Designing an antibody Fv against a Sphingomonas flavodoxin family protein

The target is a flavodoxin family protein from an unclassified Sphingomonas, or possibly one domain of it: MAAGDERTRRITLISGSARTDGHTGALVAYLSGKLGARAQHVDLSTLTVAPFDYARHDDRDDFRSVVTMMLESQDIVFATPVYWYAMSAPLKAFFDRLTDLLLDPVDRTSGRALAGRSVWLLATGADRSMPPGFEVPFKRTARYFRMVWRQSFYVEWINGAPLPPAGRAEMDKLANLIIAQ

The starting binder, numbered sequentially along each chain, is: VH: DVQLQESGPSLVKPSQTLSLTCSVTGDEVELDYWSWIRKFPGNRLEYMGYVIFEGITGYNPSLKSRISITRDTSKNQYYLDLNSVTTEDTATYYCANDPFYYWGQGTLVTVSA VL: DIVLTQSPATLSVTPGNSVSLSCRASQSIDKYLHWYQQKSHESPRLLIKYASELHSGIPSRFRGRGRGTRFRLSINSVETEDFGMYFCQQIRSNNYTFGGGTKLEIK

In silico complex, binder last:
Amino acid sequence: MAAGDERTRRITLISGSARTDGHTGALVAYLSGKLGARAQHVDLSTLTVAPFDYARHDDRDDFRSVVTMMLESQDIVFATPVYWYAMSAPLKAFFDRLTDLLLDPVDRTSGRALAGRSVWLLATGADRSMPPGFEVPFKRTARYFRMVWRQSFYVEWINGAPLPPAGRAEMDKLANLIIAQ
Amino acid sequence: DVQLQESGPSLVKPSQTLSLTCSVTGDEVELDYWSWIRKFPGNRLEYMGYVIFEGITGYNPSLKSRISITRDTSKNQYYLDLNSVTTEDTATYYCANDPFYYWGQGTLVTVSA
Amino acid sequence: DIVLTQSPATLSVTPGNSVSLSCRASQSIDKYLHWYQQKSHESPRLLIKYASELHSGIPSRFRGRGRGTRFRLSINSVETEDFGMYFCQQIRSNNYTFGGGTKLEIK
Repeated sequence: MAAGDERTRRITLISGSARTDGHTGALVAYLSGKLGARAQHVDLSTLTVAPFDYARHDDRDDFRSVVTMMLESQDIVFATPVYWYAMSAPLKAFFDRLTDLLLDPVDRTSGRALAGRSVWLLATGADRSMPPGFEVPFKRTARYFRMVWRQSFYVEWINGAPLPPAGRAEMDKLANLIIAQ
Repeated sequence: DVQLQESGPSLVKPSQTLSLTCSVTGDEVELDYWSWIRKFPGNRLEYMGYVIFEGITGYNPSLKSRISITRDTSKNQYYLDLNSVTTEDTATYYCANDPFYYWGQGTLVTVSA
Repeated sequence: DIVLTQSPATLSVTPGNSVSLSCRASQSIDKYLHWYQQKSHESPRLLIKYASELHSGIPSRFRGRGRGTRFRLSINSVETEDFGMYFCQQIRSNNYTFGGGTKLEIK
């Protein structure tokens, strides 16, 4: 964090899951604690981000405020459970809405301003490993906006269990990599 | 270094289709906005349209029924087709990215019998 | 459609003097205006983006200002290499329109 400016957030954690108190939320809360004042958290499940629509959206929903938070940060972490081999529906709705940054010339300036920011992925599921190809949509979307894809992290976490020590270790590693930049 | 280069015929007959190619080096056609602009005799510039992600296009309304902008990401090229040309389509045609940081050198296309 | 009107159509200047070129939009385009230079037999060259931002590699003698409907391009101490056509372009709406141009010529 820049010295003396606590209002400037350097890292935005964007999570989407079926509920706020699930495994994804717990991992993001742990990671946010490690990152401290550097981090701000966006939980898409608590926001209104309408599905993408080619008809003009004049809605004052939360999409633009999330983009604004991303633009305030050097690092973006997307956090999602694995649902049917893919990102969660809330996160997918947000990703679809990124199309808005391509269509209106004013919004294009926001989309272009994402360039150079780092992108990280955190996924969790009950299987031992992340599904093959799970990260491809994140990597390709990051590349489209000329952001810097860093890497993905996966935490095996069986429903009903406490946060596994391996999960904390992965979040410690992720936090350290972000800070070391 | 991003470079754009127009290629195609310098002479086209009225009622035919004008077809131009823009070859891009130093960037990927898949990842950006790619536009065509033309300059008429008398120094009037006209934005013609663009192609972007997934082949989405936007066209100048005055050209909408005659214009097609397409791309081939495997060749790192994008294309202009302008149908049913008349002598009023005589112009220097440029390819450019959006927001217009890089332009091709331009190619003069004359439409005459 | 957003119409851009540039004035004057021609501006004659002795090198070393300063000039100002005008561009007016038919409706507000906020800061969404670019300025270009085009010399004979060359492609347009972006000078100023978003009304006032100097594009990379452009000499600091070029300066843009304005917002809304009235915009100006200033050139301090015109050099011989500056002669040519100057165009403004609105990028507020997807049917990007250009002004008719100002010819800067040696007096």

All structures and binding effects described here are computed predictions, and none has been measured.

Q: If the binder carries heavy Glu30 to Tyr, does its binding to the target get stronger?

A: No, it is predicted to weaken sharply. Glu30, in CDR-H1, forms a salt bridge with target Arg140, while the tyrosine cannot be placed reliably. Losing a negative charge opposite the arginine is the likely cost.

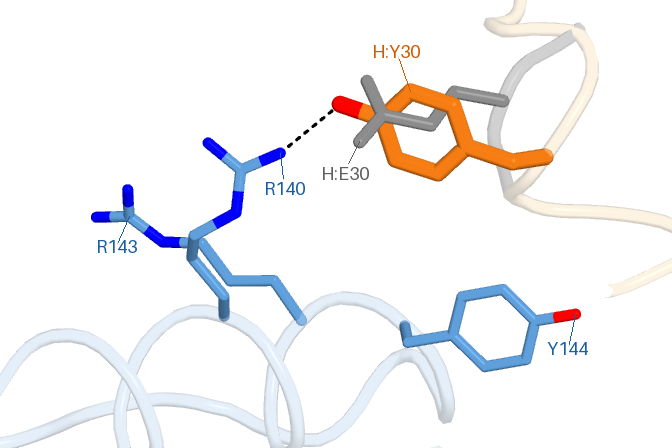
Heavy Glu30 to Tyr, with the old side chain gray, the new one orange, and target Arg140, Arg143 and Tyr144 blue. Each close-up shows one of several predicted models, with close polar atoms joined by dashes; only those that persist from model to model count as bonds in the text.

Q: Does binding get worse or better with heavy Ile52 to Phe?

A: Most likely neither, by prediction. Ile52, in CDR-H2, rests against target Leu102, and the phenylalanine leans on target Leu103 instead. Heavy Leu31 also shifts from target Arg143 to Arg146. These trades appear to cancel out.

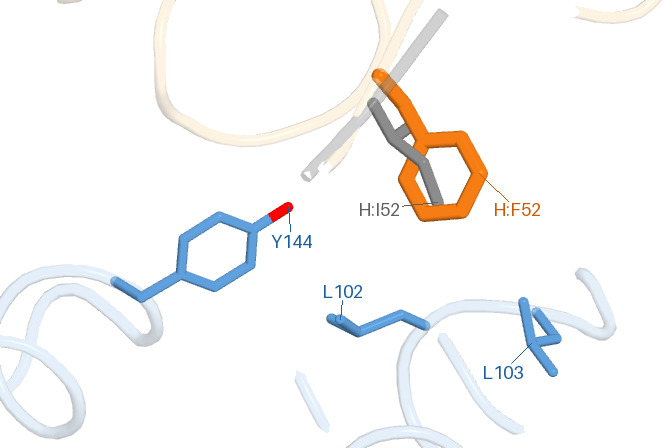
Heavy Ile52 to Phe, with target Leu102, Leu103 and Tyr144.

Q: So if I introduce light Asn94 to Tyr, does binding go down?

A: Yes, predicted binding drops steeply. Asn94, in CDR-L3, hydrogen bonds to target Arg108 and the backbone of Leu103 while lying against Pro105. The tyrosine has no dependable modelled position, suggesting that a large ring cannot stand in for the small amide.

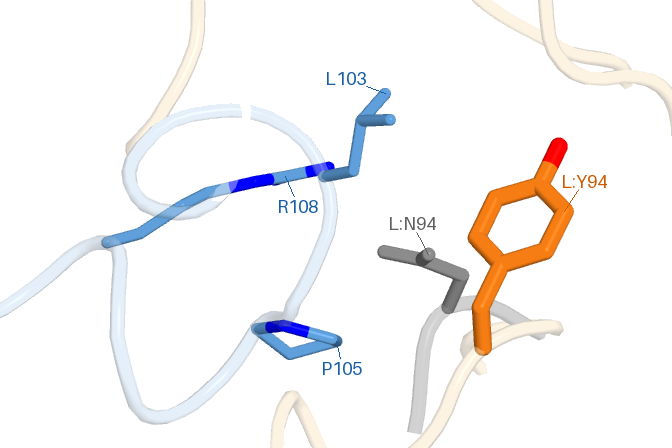
Light Asn94 to Tyr, with target Leu103, Pro105 and Arg108.

Q: Would heavy Asp98 to Glu strengthen binding?

A: No, it is expected to stay about the same. Asp98, in CDR-H3, makes salt bridges with target Arg108 and Arg112. Glutamate keeps both, giving up a backbone hydrogen bond to Arg112 and adding packing against Arg108, while light Tyr96 gains contact with target Pro105. Charge seems to matter more than length here.

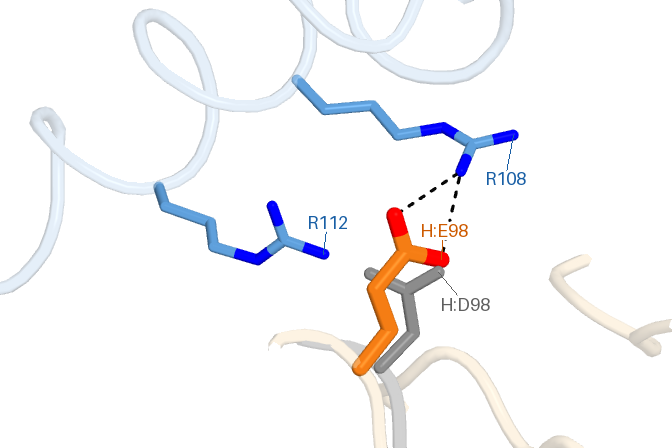
Heavy Asp98 to Glu, with target Arg108 and Arg112.

Q: Can you tell me whether heavy Leu31 to Ile makes binding worse or better?

A: Probably neither, as computed binding hardly moves. Both side chains at this CDR-H1 position sit against target Arg143 and Tyr144, so a hydrophobic residue of the same size apparently does the same job.

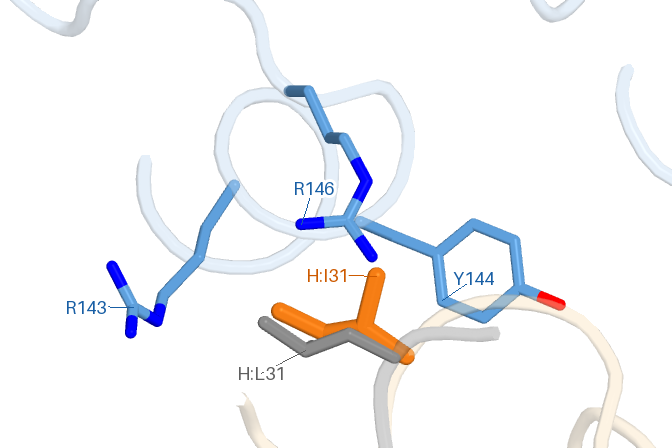
Heavy Leu31 to Ile, with target Arg143, Tyr144 and Arg146.

Q: If I introduce heavy Asp98 to Tyr, does binding fall?

A: Yes, it is predicted to fall. The ring still touches target Arg108 and Arg112, but the salt bridges and backbone hydrogen bond are gone. Since glutamate is tolerated, the missing charge is the probable cause.

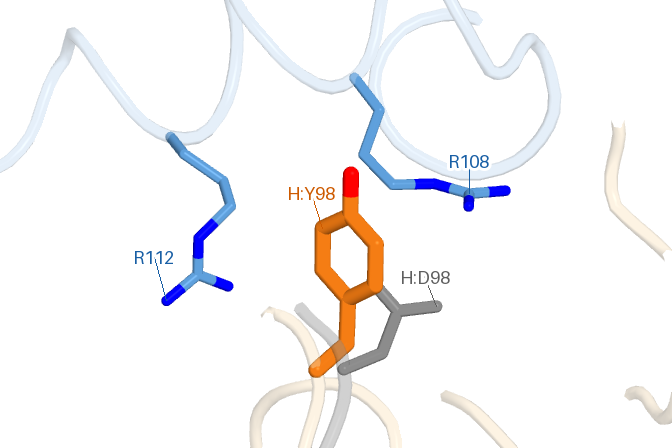
Heavy Asp98 to Tyr, with target Arg108 and Arg112.

Q: If the binder carries light Asn94 to Ile, does it bind more tightly?

A: No, modelled binding is far weaker. Isoleucine cannot be positioned with confidence, and its side chain has no way to hydrogen bond to target Leu103 or Arg108 as asparagine does. It is smaller than tyrosine, so lost polar contacts may explain both results better than bulk alone.

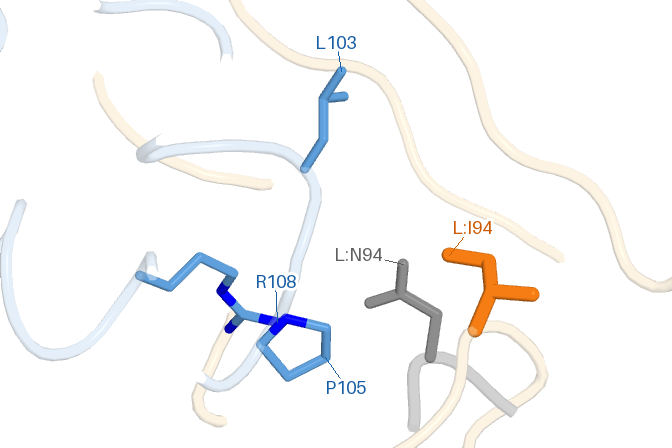
Light Asn94 to Ile, with target Leu103, Pro105 and Arg108.

Q: Is binding worse or better with light Tyr50 to Pro?

A: Most likely neither, the prediction says. Tyr50, in CDR-L2, only grazes target Thr109, and proline makes no lasting contact. Light Tyr96 meanwhile picks up target Pro105. There seems to be little to lose at this edge of the interface.

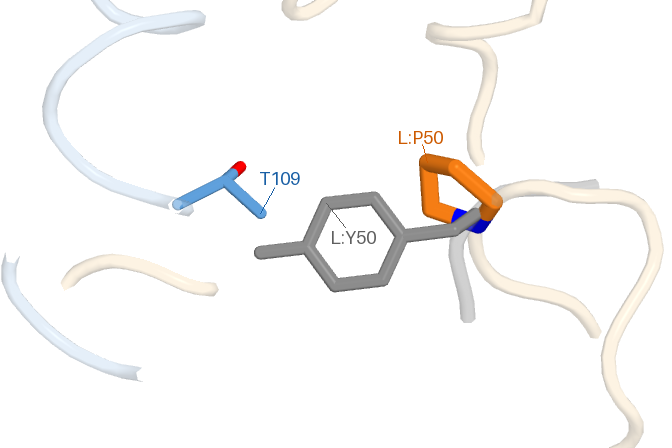
Light Tyr50 to Pro, with target Thr109.

Q: So does binding go down with light Ile91 to Leu?

A: Yes, it is expected to drop. Ile91, in CDR-L3, just brushes target Pro105, and the leucine's placement is uncertain. So faint a contact does not explain the loss.

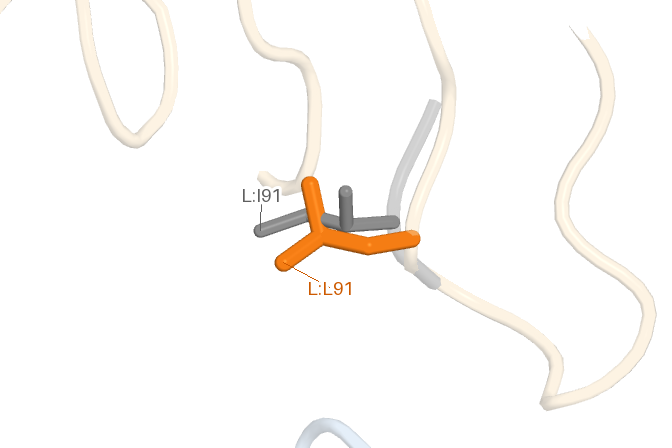
Light Ile91 to Leu, with no target residue near enough to draw.

Q: If the binder carries heavy Tyr33 to His, does binding get stronger?

A: Yes, it is predicted to strengthen, and the mutation is carried forward in the best design so far. Like tyrosine, histidine at this CDR-H1 position hydrogen bonds to target Arg108 and the backbone of Leu102 and nestles against both residues. It loses the packing against target Arg112. The smaller ring may fit more comfortably, but the contacts alone do not account for the gain.

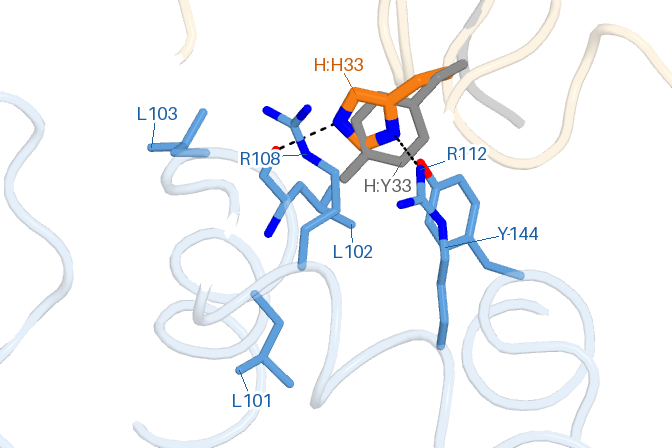
Heavy Tyr33 to His, with target Leu101, Leu102, Leu103, Arg108, Arg112 and Tyr144.

Q: Does heavy Glu28 to Asp make binding worse or better?

A: Probably neither: predicted binding is about level with the best design so far. Either acid at this CDR-H1 position forms a salt bridge with target Arg143, so the shorter reach appears sufficient.

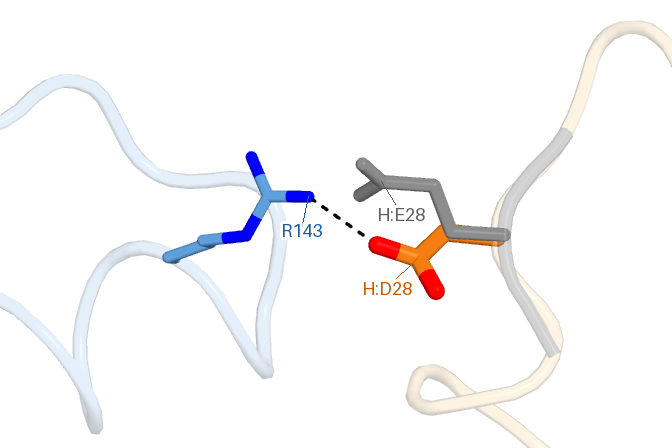
Heavy Glu28 to Asp, with target Arg143.

Q: If I introduce light Asn94 to Tyr now that heavy His33 is present, does binding go down?

A: Yes, computed binding drops. Tyrosine keeps the contact with target Pro105 but loses the hydrogen bonds to Leu103 and Arg108. Light Arg92 also loses its salt bridge with target Asp104. Packing alone seems a poor substitute for this polar network.

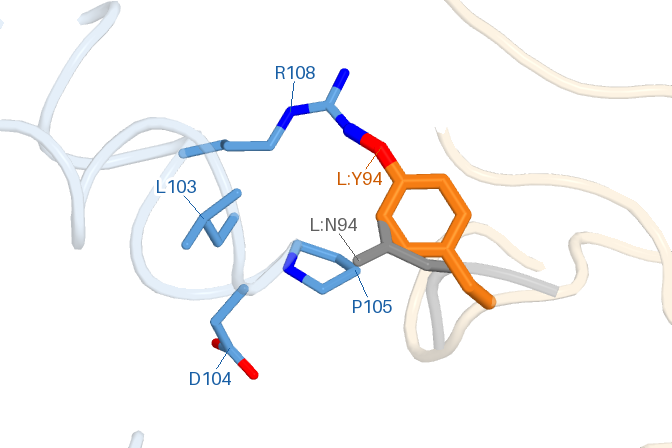
Light Asn94 to Tyr, with target Leu103, Asp104, Pro105 and Arg108.

Q: Would the binder hold on more strongly with heavy Leu31 to Asn?

A: No, it is predicted to bind far more weakly. In the best design so far, Leu31 lies against target Arg143, Tyr144 and Arg146, whereas asparagine only skims the last two. With isoleucine tolerated earlier, this suggests that the aromatic ring and the arginines' carbon chains need a hydrophobic partner.

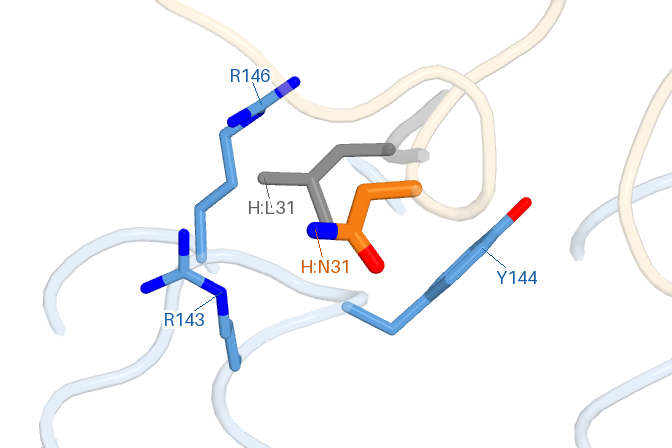
Heavy Leu31 to Asn, with target Arg143, Tyr144 and Arg146.

Q: Can you tell me whether heavy Ile52 to Phe makes binding worse or better alongside heavy His33?

A: Better, by prediction, and Phe52 joins His33 in the best design so far. Isoleucine reaches only target Leu102, while the phenylalanine now spans Leu102 and Leu103, plausibly burying more hydrophobic surface. With heavy Tyr33 it merely swaps one leucine for the other, so the smaller histidine may leave it room to cover both.

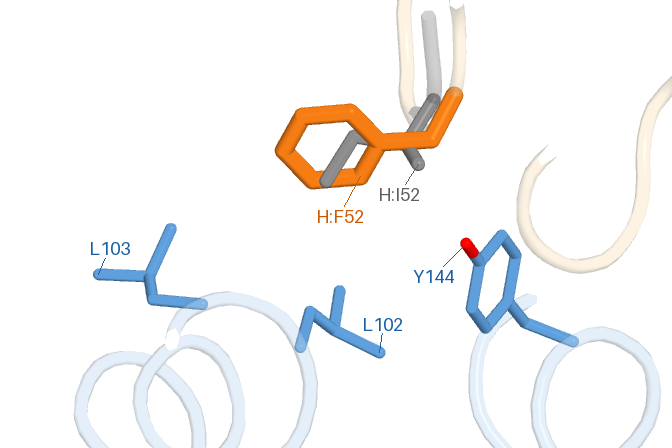
Heavy Ile52 to Phe, with target Leu102, Leu103 and Tyr144.

Q: So if I introduce heavy Ile56 to Arg, does binding drop?

A: No, it is expected to hold steady. Ile56, in CDR-H2, scarcely reaches target Tyr54, while arginine lies against it and adds a hydrogen bond. The cost of ordering a long, flexible side chain and stripping away its water may offset the new contacts.

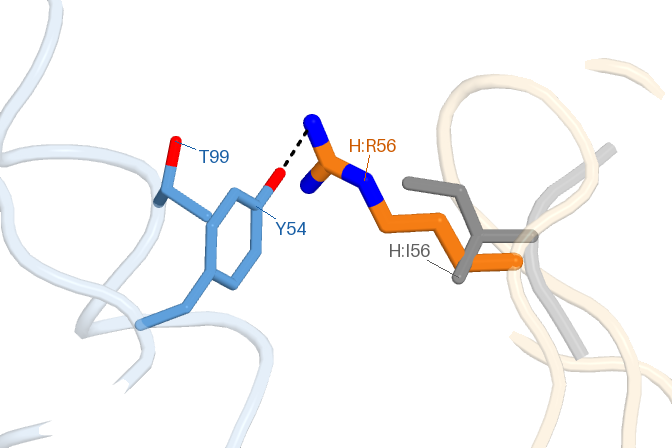
Heavy Ile56 to Arg, with target Tyr54 and Thr99.

Q: If the binder carries heavy Glu28 to Asp on top of His33 and Phe52, does binding get stronger?

A: No, modelled binding stays about the same. The salt bridge with target Arg143 again survives the shortening, and Glu28 remains in the design.

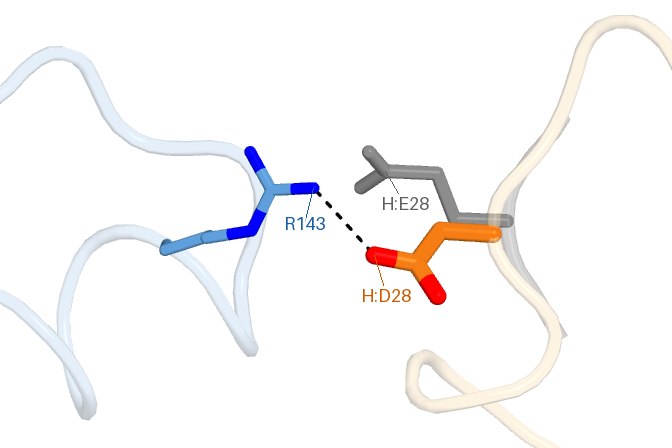
Heavy Glu28 to Asp, with target Arg143.

The best design overall carries heavy Tyr33 to His and heavy Ile52 to Phe. It is predicted to bind far better than the starting binder, with moderate confidence in the modelled interface. Its sequence is: VH: DVQLQESGPSLVKPSQTLSLTCSVTGDEVELDHWSWIRKFPGNRLEYMGYVFFEGITGYNPSLKSRISITRDTSKNQYYLDLNSVTTEDTATYYCANDPFYYWGQGTLVTVSA VL: DIVLTQSPATLSVTPGNSVSLSCRASQSIDKYLHWYQQKSHESPRLLIKYASELHSGIPSRFRGRGRGTRFRLSINSVETEDFGMYFCQQIRSNNYTFGGGTKLEIK

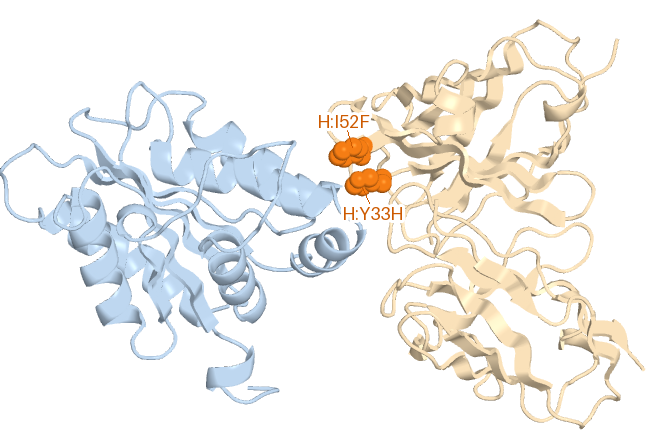
The whole final complex, with the target pale blue, the binder pale orange and the side chains that differ from the start as orange spheres.

The predictions favor a binder that meets this target's arginines with acids. Heavy 98 takes Asp or Glu opposite target Arg108 and Arg112, and heavy 28 takes either opposite Arg143. Heavy Glu30 pairs with target Arg140 and Arg143. Heavy Asp27 and Asp32 also form salt bridges, though no trial tests them.

They also favor hydrophobic side chains at two spots: Leu or Ile at heavy 31 against target Tyr144, and Phe at heavy 52 across target Leu102 and Leu103, provided heavy 33 is His. That histidine and light Asn94 supply compact hydrogen bonding groups for target Arg108 and the backbone of those leucines.

The changes to avoid, on these predictions, are tyrosine in place of the acids at heavy 30 and 98, a small polar residue such as Asn at heavy 31, bulky or hydrophobic replacements for light Asn94, and even the conservative Leu at light 91. Light 50 and heavy 56 tolerate the mutations tried but show no predicted gain.